The starting design was an 86-residue helical minibinder set against an archaeal SRPBCC family protein. All structures here were computer models, and effects on binding were predicted by scoring their interfaces, not measured.

Target sequence: MQRYEKKIKIESSPEKIYNIVLDDFNTPKWNPTVSAVIETENNKIQLDTDLGGFTITNTETDENKSVIWRMEESDLESIEYILTPKTKATEVTICIEFDNKKLLKLLKKTANLCLTGLKNYIEFIEKGGDPELYNKWDLLVTP

Starting binder sequence: MESEEERRRRDRRKRRELVKELLAEPLAEVFGEDKDEIERLLDEGKDSPRALRKLRLLEERFRASGSSIPLVEGALAYMRRYLTED

Modelled complex:
């Protein structure tokens, strides 16, 4: 079992961040690696990502503190967001678990982009931005 | 003022650069390819016969290797959709 963690500070409350992260169907709006989220016939959630499809088998939550998604039949075992209150900000930790160490570089880059996408979106809203006008590509740094 | 069409083209270009950053080196390592070759495949654009032939060869090599790495399979499927869909 391989594990990768990355931390970022987001200038928002744990409650606001938790509610955004928990809203599965809104993920494509802010996460540059996710293009769609679909509810399947069995009421499971499927993420369509740059790394393929992921079916979430279980979501575990601790209100305003953490959210864990566990994956079905995937190299990626779980994604967790942990929210730690700080002065005028929240420290957001993404934690991923996976078995195949050959995938560390790929999954590390993906996890880092998820955090950056989340920060960009939430801080846009905190500054008075209209979520309906947000374009996740505008703030993303490209070569 | 940027038109909706111009915005879509800009967004697609940024997405292409993101996909290159995420996938080129890891897939090059998996297949023993040059990273630049994977990037060039993504740069050839939608419905390129050359890019689709190269992608098919990569898919066949991965299958023939006997490896079962769903994440790599997903990445290859995503690249196919990127090269064939809007």
């Amino acid at each position: 079992m391989q594990r990768y963690e990355k931390k970022i500070k987001i200038e928002s409350s744990p409650e606001k961040i938790y509610n955004i992260v928990l809203d599965d169907f809104n993920t494509p709006k802010w996460n540059p690696t996710v293009s769609a989220v679909i509810e399947t016939e069995n009421n499971k959630i499927q993420l369509d990502t740059d790394l393929g499809g992921f079916t979430i088998t279980n979501t575990e939550t601790d209100e305003n503190k953490s959210v864990i998604w566990r994956m079905e039949e995937s190299d990626l075992e779980s994604i967790e967001y942990i929210l730690t209150p700080k002065t005028k900000a929240t420290e957001v930790t993404i934690c991923i678990e996976f078995d195949n160490k050959k995938l560390l570089k790929l999954l590390k880059k993906t996890a880092n982009l998820c955090l950056t996408g989340l920060k960009n979106y939430i801080e846009f809203i905190e500054k008075g931005g209209d979520p309906e006008l947000y374009n996740k590509w505008d703030l993303l740094v490209t070569p | 003022m940027e038109s909706e069409e111009e915005r879509r083209r800009r967004d697609r270009r940024k997405r292409r650069e993101l996909v290159k950053e995420l996938l080129a080196e890891p897939l090059a390592e998996v297949f023993g390819e040059d990273k630049d070759e994977i990037e060039r495949l993504l740069d050839e654009g939608k419905d390129s016969p050359r890019a689709l032939r190269k992608l098919r060869l990569l898919e066949e090599r991965f299958r023939a290797s006997g490896s079962s790495i769903p994440l790599v399979e997903g990445a290859l499927a995503y690249m196919r959709r990127y090269l064939t869909e809007d």

The binder's first helix ran from the target loop around Trp137 to the target helix bearing Lys105, Leu106 and Lys109. Its fourth helix lay against the target's Asp50, Asp75 and a nonpolar patch including Leu51, Phe54 and Leu103. Each round made swaps in the working design, the best so far, and they were carried forward only if the modelled interface improved.

## Round 1: positions 11 and 71

The binder received serine in place of Asp11 and valine in place of Leu71. Asp11 had touched the target's Asn135 and Trp137, while Leu71 had sat among its Leu51, Phe54, Asp75, Leu103 and Leu107. The modelled interface deteriorated. No reliable placement emerged, so the cause remained uncertain, although valine may have been too short for the nonpolar patch.

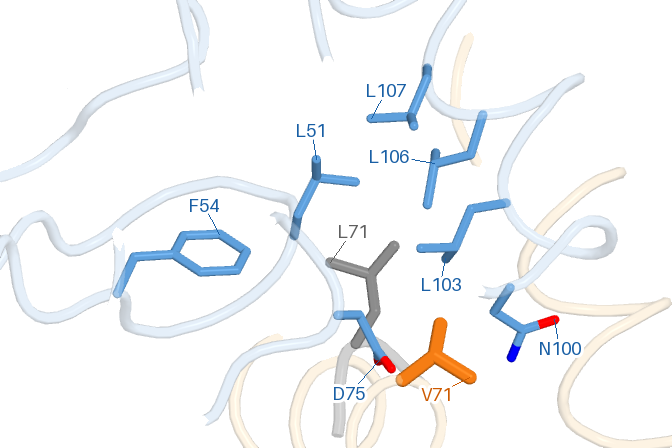
Valine in place of Leu71 near target Leu51, Phe54 and Leu103, with the old side chain gray, the new one orange and target residues blue. Each close-up shows one of several predicted models, with close polar atoms joined by dashes; only those that persist from model to model count as bonds in the text.

## Round 2: position 21

Valine was tried in place of Glu21, whose backbone had hydrogen-bonded to target Lys109. Predicted binding was essentially unchanged. Valine kept that bond, which needed no particular side chain, and rested against target Pro143.

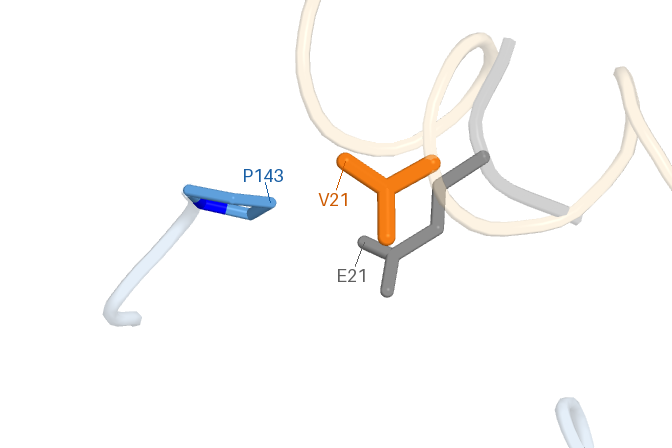
Valine in place of Glu21, with target Pro143.

## Round 3: positions 7 and 15

This round put leucine in place of Arg7 and threonine in place of Arg15. Arg7 had grazed target Asn135, whereas Arg15 had formed a salt bridge with target Asp50 and lain against Trp137. The pair was predicted to diminish binding sharply. The complex could not be modelled with confidence, but a short, neutral threonine seemed unlikely to replace either Arg15 contact.

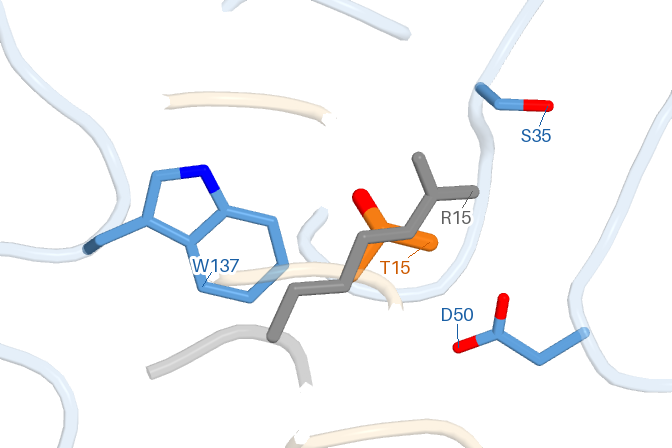
Threonine in place of Arg15, with target Asp50 and Trp137.

## Round 4: position 11

Asparagine went in place of Asp11, which had hydrogen-bonded to target Asn135 and touched Trp137, close to the like charge of Asp138. The modelled interface held level. The amide kept both contacts without the charge, while binder Leu18 lost target Leu140. Any relief from repulsion was apparently small or offset.

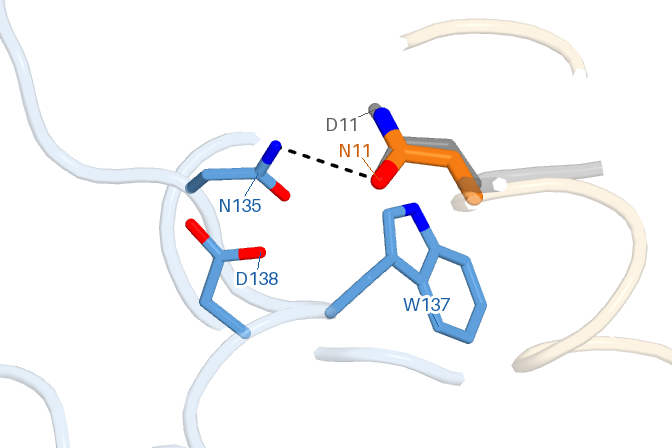
Asparagine in place of Asp11, with target Asn135, Trp137 and Asp138.

## Round 5: positions 18 and 19

The first helix took isoleucine in place of Leu18 and threonine in place of Val19. Leu18 had contacted the target's Pro32, Leu113, Trp137 and Leu140, and Val19 had brushed its Asp50. The modelled interface improved, and both swaps entered the working design. Ile18 kept all those partners but Pro32, and Thr19 still only skimmed Asp50. A hydroxyl may have suited that acidic neighbour better than a methyl, but the contacts did not explain the gain or assign it to either swap.

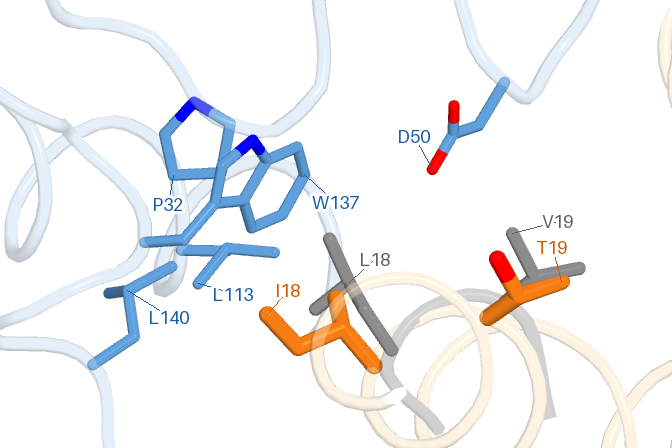
Isoleucine in place of Leu18 and threonine in place of Val19, with target Pro32, Asp50, Leu113, Trp137 and Leu140.

## Round 6: position 30

Glutamate was introduced in place of Val30, a first-helix residue with no lasting target contact. The swap was predicted to diminish binding. Glutamate found no partner either, and binder Leu22, Glu29 and Ile69 lost interactions with target Lys109, Lys105 and Leu103, respectively. The added charge may have unsettled this end of the interface.

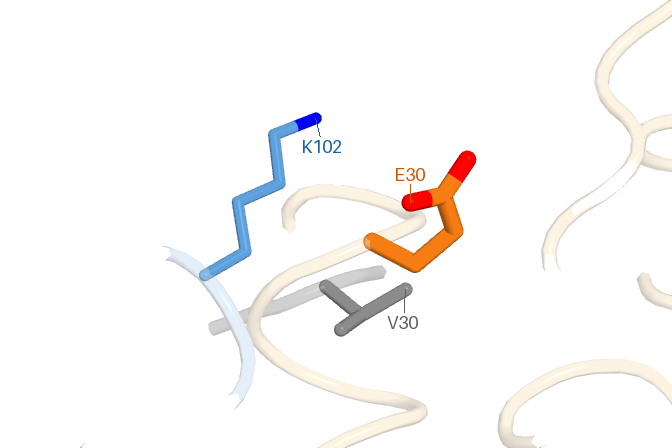
Glutamate in place of Val30, with target Lys102.

## Round 7: positions 39 and 67

The swaps were arginine in place of Glu39, in the second helix, and glutamate in place of Ser67, in a loop. Neither old residue had touched the target consistently. The modelled interface improved greatly, and both were carried forward. Glu67 formed a salt bridge with target Lys102, Arg39 grazed target Pro143, and binder Pro26 settled against target Lys105 and Lys109. The new charge pair was a plausible contributor, though neither swap was tested alone.

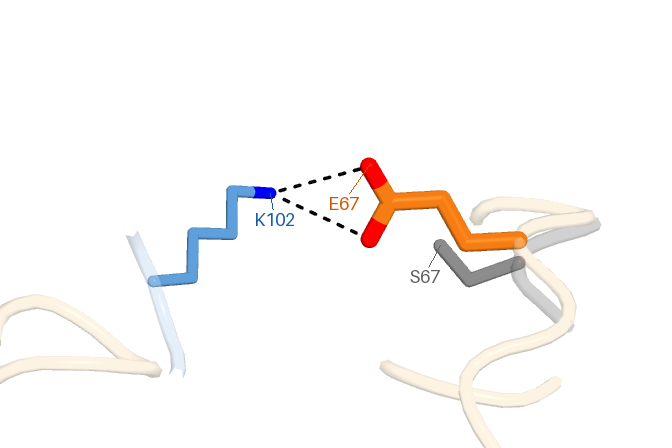
Glutamate in place of Ser67, with target Lys102.

## Round 8: positions 17 and 71

Alanine in place of Glu17 was paired with phenylalanine in place of Leu71. Glu17 had leaned on target Thr142, and Leu71 had occupied the patch around target Phe54. Predicted binding diminished steeply. Ala17 scarcely reached the target, Phe71 kept leucine's partners, and binder Glu67 lost its salt bridge. The larger ring may have shifted the binder, but shortening residue 17 could also have mattered.

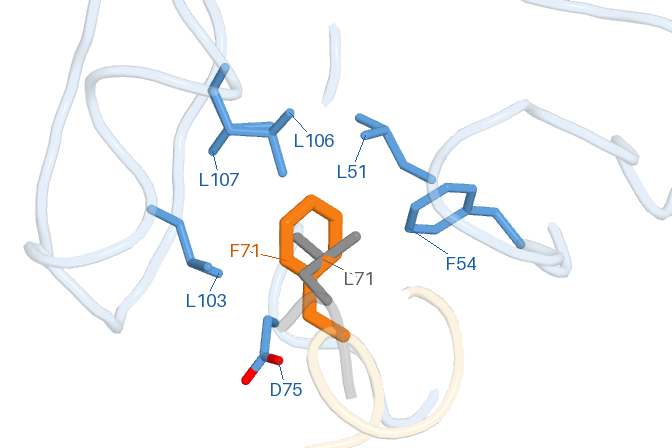
Phenylalanine in place of Leu71, with target Leu51, Phe54, Leu103 and Leu107.

## Round 9: positions 15 and 29

This variant carried methionine in place of Arg15, the partner of target Asp50 and Trp137, and aspartate in place of Glu29, which had rested on target Lys105. Its modelled interface deteriorated. Met15 still lay against Trp137 but could not pair with Asp50, while Asp29 made a salt bridge to Lys105. Loss of the arginine's charge was the likelier cause, consistent with round 3.

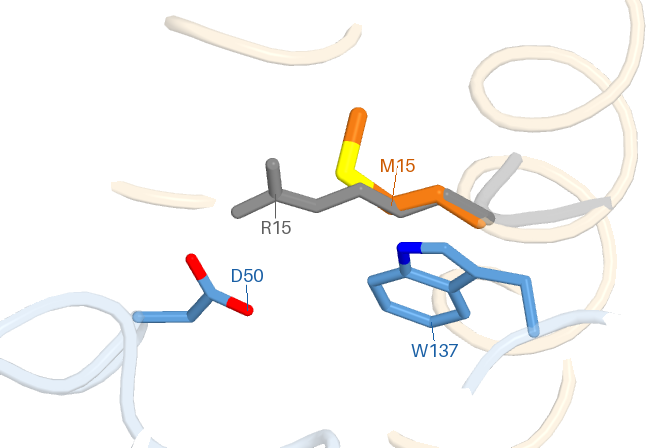
Methionine in place of Arg15, with target Asp50 and Trp137.

## Round 10: position 69

Lysine went in place of Ile69, a loop residue that had lain against target Leu103. The prediction was for diminished binding. Lysine gave up that contact and only brushed target Asp75 and Asn100, and the salt bridge from binder Glu67 disappeared. The site appeared to prefer a nonpolar side chain.

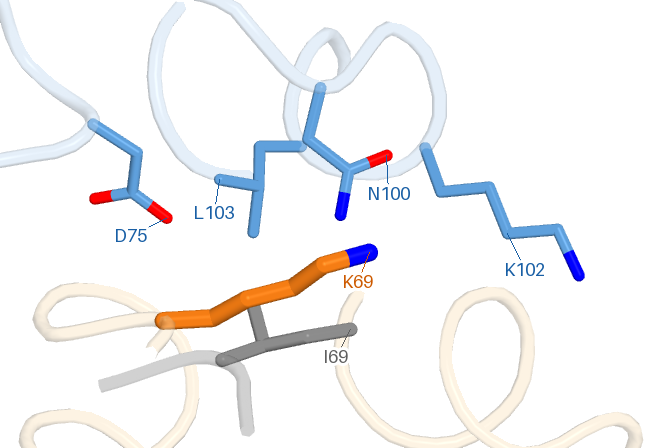
Lysine in place of Ile69, with target Asp75, Asn100, Lys102 and Leu103.

## Round 11: positions 71 and 81

Phenylalanine in place of Leu71 was now combined with lysine in place of Arg81. Leu71 had sat in the nonpolar patch, and Arg81 had hydrogen-bonded to the backbone of target Asp50. The modelled interface deteriorated severely. Phe71 reached target Leu76 and Leu106 but left Leu51, and Lys81 had no stable partner. As in round 8, binder Pro26 came away from target Lys105 and Lys109, suggesting that the ring displaced the first helix, although phenylalanine was never tested alone.

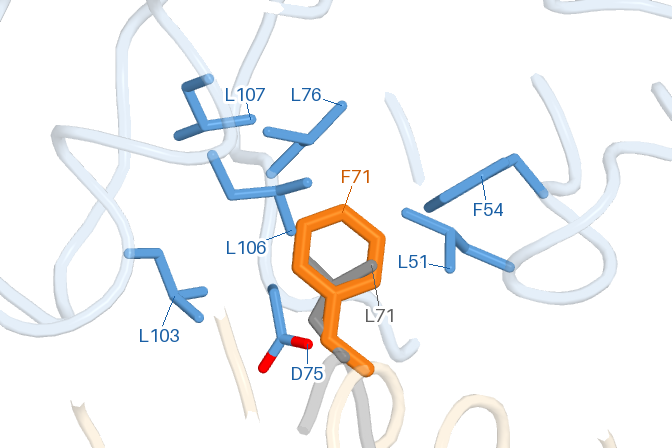
Phenylalanine in place of Leu71, with target Leu51, Phe54, Leu76 and Leu106.

## Round 12: position 25

Tryptophan was tried in place of Glu25, which had formed salt bridges with target Lys105 and Lys109. This was predicted to diminish binding greatly. The indole lay against both lysines without pairing with their charges, while binder Pro26 lost both and Leu22 lost Lys109. Its bulk probably held the neighbouring residues off the target helix.

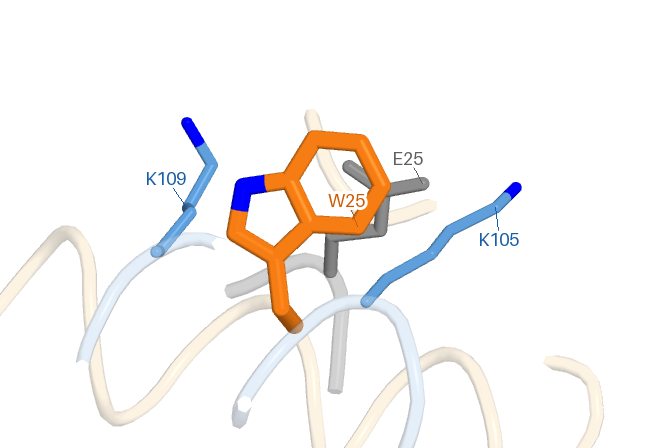
Tryptophan in place of Glu25, with target Lys105 and Lys109 and the old binder overlaid on the new pose.

## Round 13: positions 7 and 18

The binder took tyrosine in place of Arg7 and glutamate in place of Ile18. Arg7 had made glancing contact with target Asn135 and Asp138, and Ile18 had nestled against target Trp137 and Leu140. A large deterioration of the modelled interface followed. No trustworthy arrangement was obtained, but burying a carboxylate against nonpolar side chains was a likely penalty.

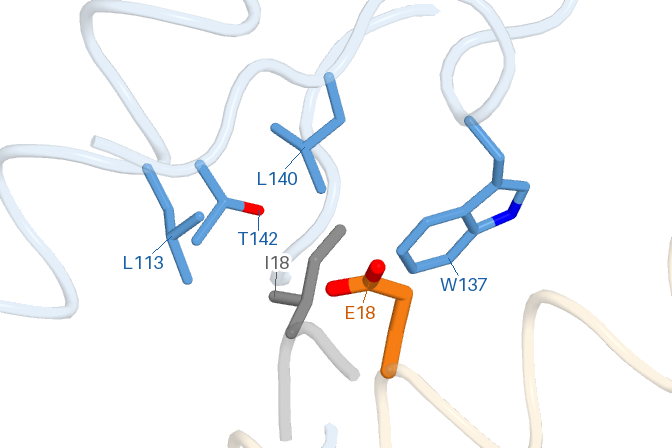
Glutamate in place of Ile18, with target Leu113, Trp137 and Leu140.

## Round 14: position 70

Asparagine stood in place of Pro70, which had met target Asp75 at the start of the fourth helix. The modelled interface deteriorated. Asn70 made hydrogen bonds to Asp75, but binder Leu71 and Arg81 lost theirs to target Asp75 and Asp50, respectively. The new bonds may have come at the cost of seating the helix less well.

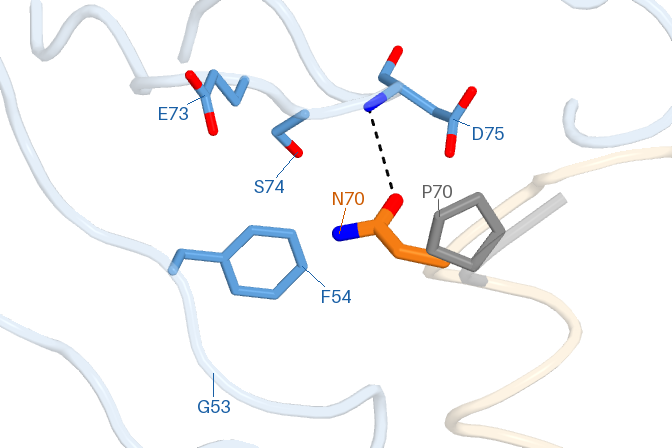
Asparagine in place of Pro70, with target Phe54, Glu73 and Asp75.

## Round 15: position 14

Arginine went in place of Lys14, which had hydrogen-bonded to the target backbone at Trp137, Asp138 and Leu140. Predicted binding stayed about the same, so lysine remained. Arginine kept the first two bonds and added contact with target Asp138 and Thr142. Either long, positive side chain seemed to suit this loop.

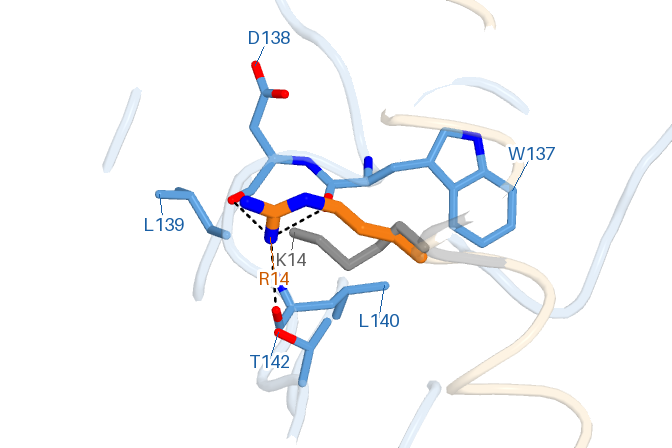
Arginine in place of Lys14, with target Trp137, Asp138, Leu140 and Thr142.

## Round 16: position 23

Valine was introduced in place of Leu23, a first-helix residue without a persistent target contact. The swap was predicted to boost binding strongly and joined the working design. Val23 touched target Leu51, binder Thr19 gained a hydrogen bond to target Asp50, and binder Glu21 paired with target Lys109. Some contacts lapsed, including the salt bridge from binder Glu25 to target Lys105. The smaller side chain may have let the helix settle closer to Asp50 and Leu51.

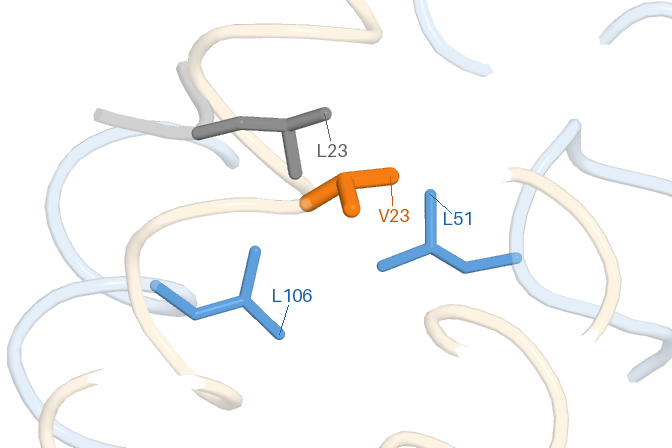
Valine in place of Leu23, with target Leu51 and Leu106.

## Round 17: positions 19 and 74

This round put histidine in place of Thr19 and tryptophan in place of Gly74. Thr19 had hydrogen-bonded to target Asp50, and Gly74, in the fourth helix, had lightly touched target Asp50 and Leu51. The modelled interface deteriorated sharply. Both new residues hydrogen-bonded to Asp50, and Trp74 pressed on Leu51, but binder Ile18, Leu22 and Val23 lost target Trp137, Lys109 and Leu51, respectively. The added bulk probably disturbed the fit of the first helix.

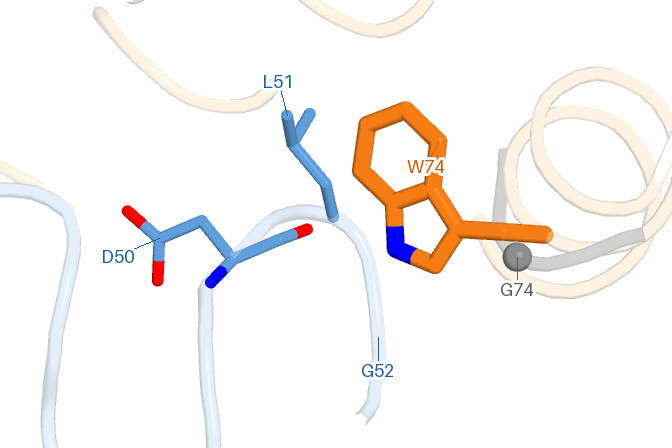
Tryptophan in place of Gly74, with target Asp50, Leu51 and Gly52.

## Round 18: positions 21 and 70

Glutamine in place of Glu21 accompanied lysine in place of Pro70. Glu21 had paired with target Lys109 and touched Pro143, while Pro70 had rested on target Asp75. There was no clear change in predicted binding, and neither swap was kept. Gln21 retained only Pro143, while Lys70 reached target Glu73 and bonded to Asp75 through its own backbone. Neither the salt bridge nor the proline appeared indispensable, though opposing effects could have cancelled.

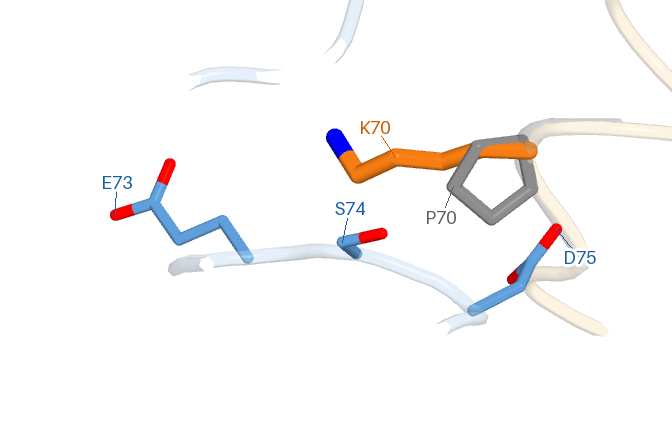
Lysine in place of Pro70, with target Glu73, Ser74 and Asp75.

## Round 19: positions 25 and 74

The swaps were leucine in place of Glu25 and asparagine in place of Gly74. Glu25 had lain across target Lys105, Leu106 and Lys109, forming a salt bridge with the last, and Gly74 had skimmed target Asp50 and Leu51. The modelled interface was about as good as before. Leu25 kept the packing without the charge, and Asn74 bonded to the backbone of Leu51, which binder Val23 no longer touched. Set beside round 12, this suggested that fit mattered more than charge at position 25, unless Asn74 had compensated.

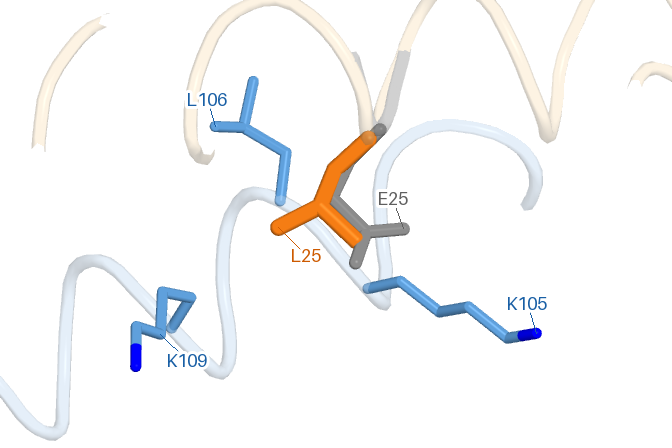
Leucine in place of Glu25, with target Lys105, Leu106 and Lys109.

## The final design and the target's preferences

The best design was that of round 16, with a confidently modelled interface that was greatly improved over the start. It carried isoleucine in place of Leu18, threonine in place of Val19, valine in place of Leu23, arginine in place of Glu39 and glutamate in place of Ser67.

Final binder sequence: MESEEERRRRDRRKRREITKELVAEPLAEVFGEDKDEIRRLLDEGKDSPRALRKLRLLEERFRASGESIPLVEGALAYMRRYLTED

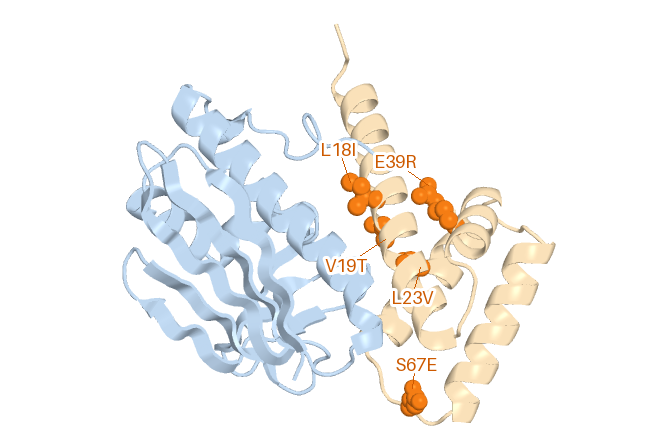
The final complex, with the target pale blue, the binder pale orange and side chains that differ from the start as orange spheres.

The predictions favored moderately sized aliphatic side chains on the target's nonpolar surfaces: binder Ile18 on Trp137, Leu22 on Leu106 and Leu113, Val23 on Leu51, Ile69 on Leu103, and Leu71 in the Phe54 patch. Around these, they favored lysine or arginine at binder position 14 for the backbone of the Trp137 loop, and binder Arg15 and Thr19 for target Asp50. Binder glutamates 21, 25 and 29 faced the target's lysine-rich helix, although neutral residues were tolerated at 21 and 25 in paired swaps. Arg39 and Glu67 were favored together, even though neither held a steady target contact in the final model.

The predictions disfavored glutamate at binder position 30, lysine at 69, asparagine at 70 and tryptophan at 25. With less certainty, because the swaps came in pairs, they also argued against a negative charge at 18, loss of the positive charge at 15, valine or phenylalanine at 71, and large rings at 19 and 74. Overall, they favored side chains that matched the local chemistry while leaving both contacting helices seated against the target.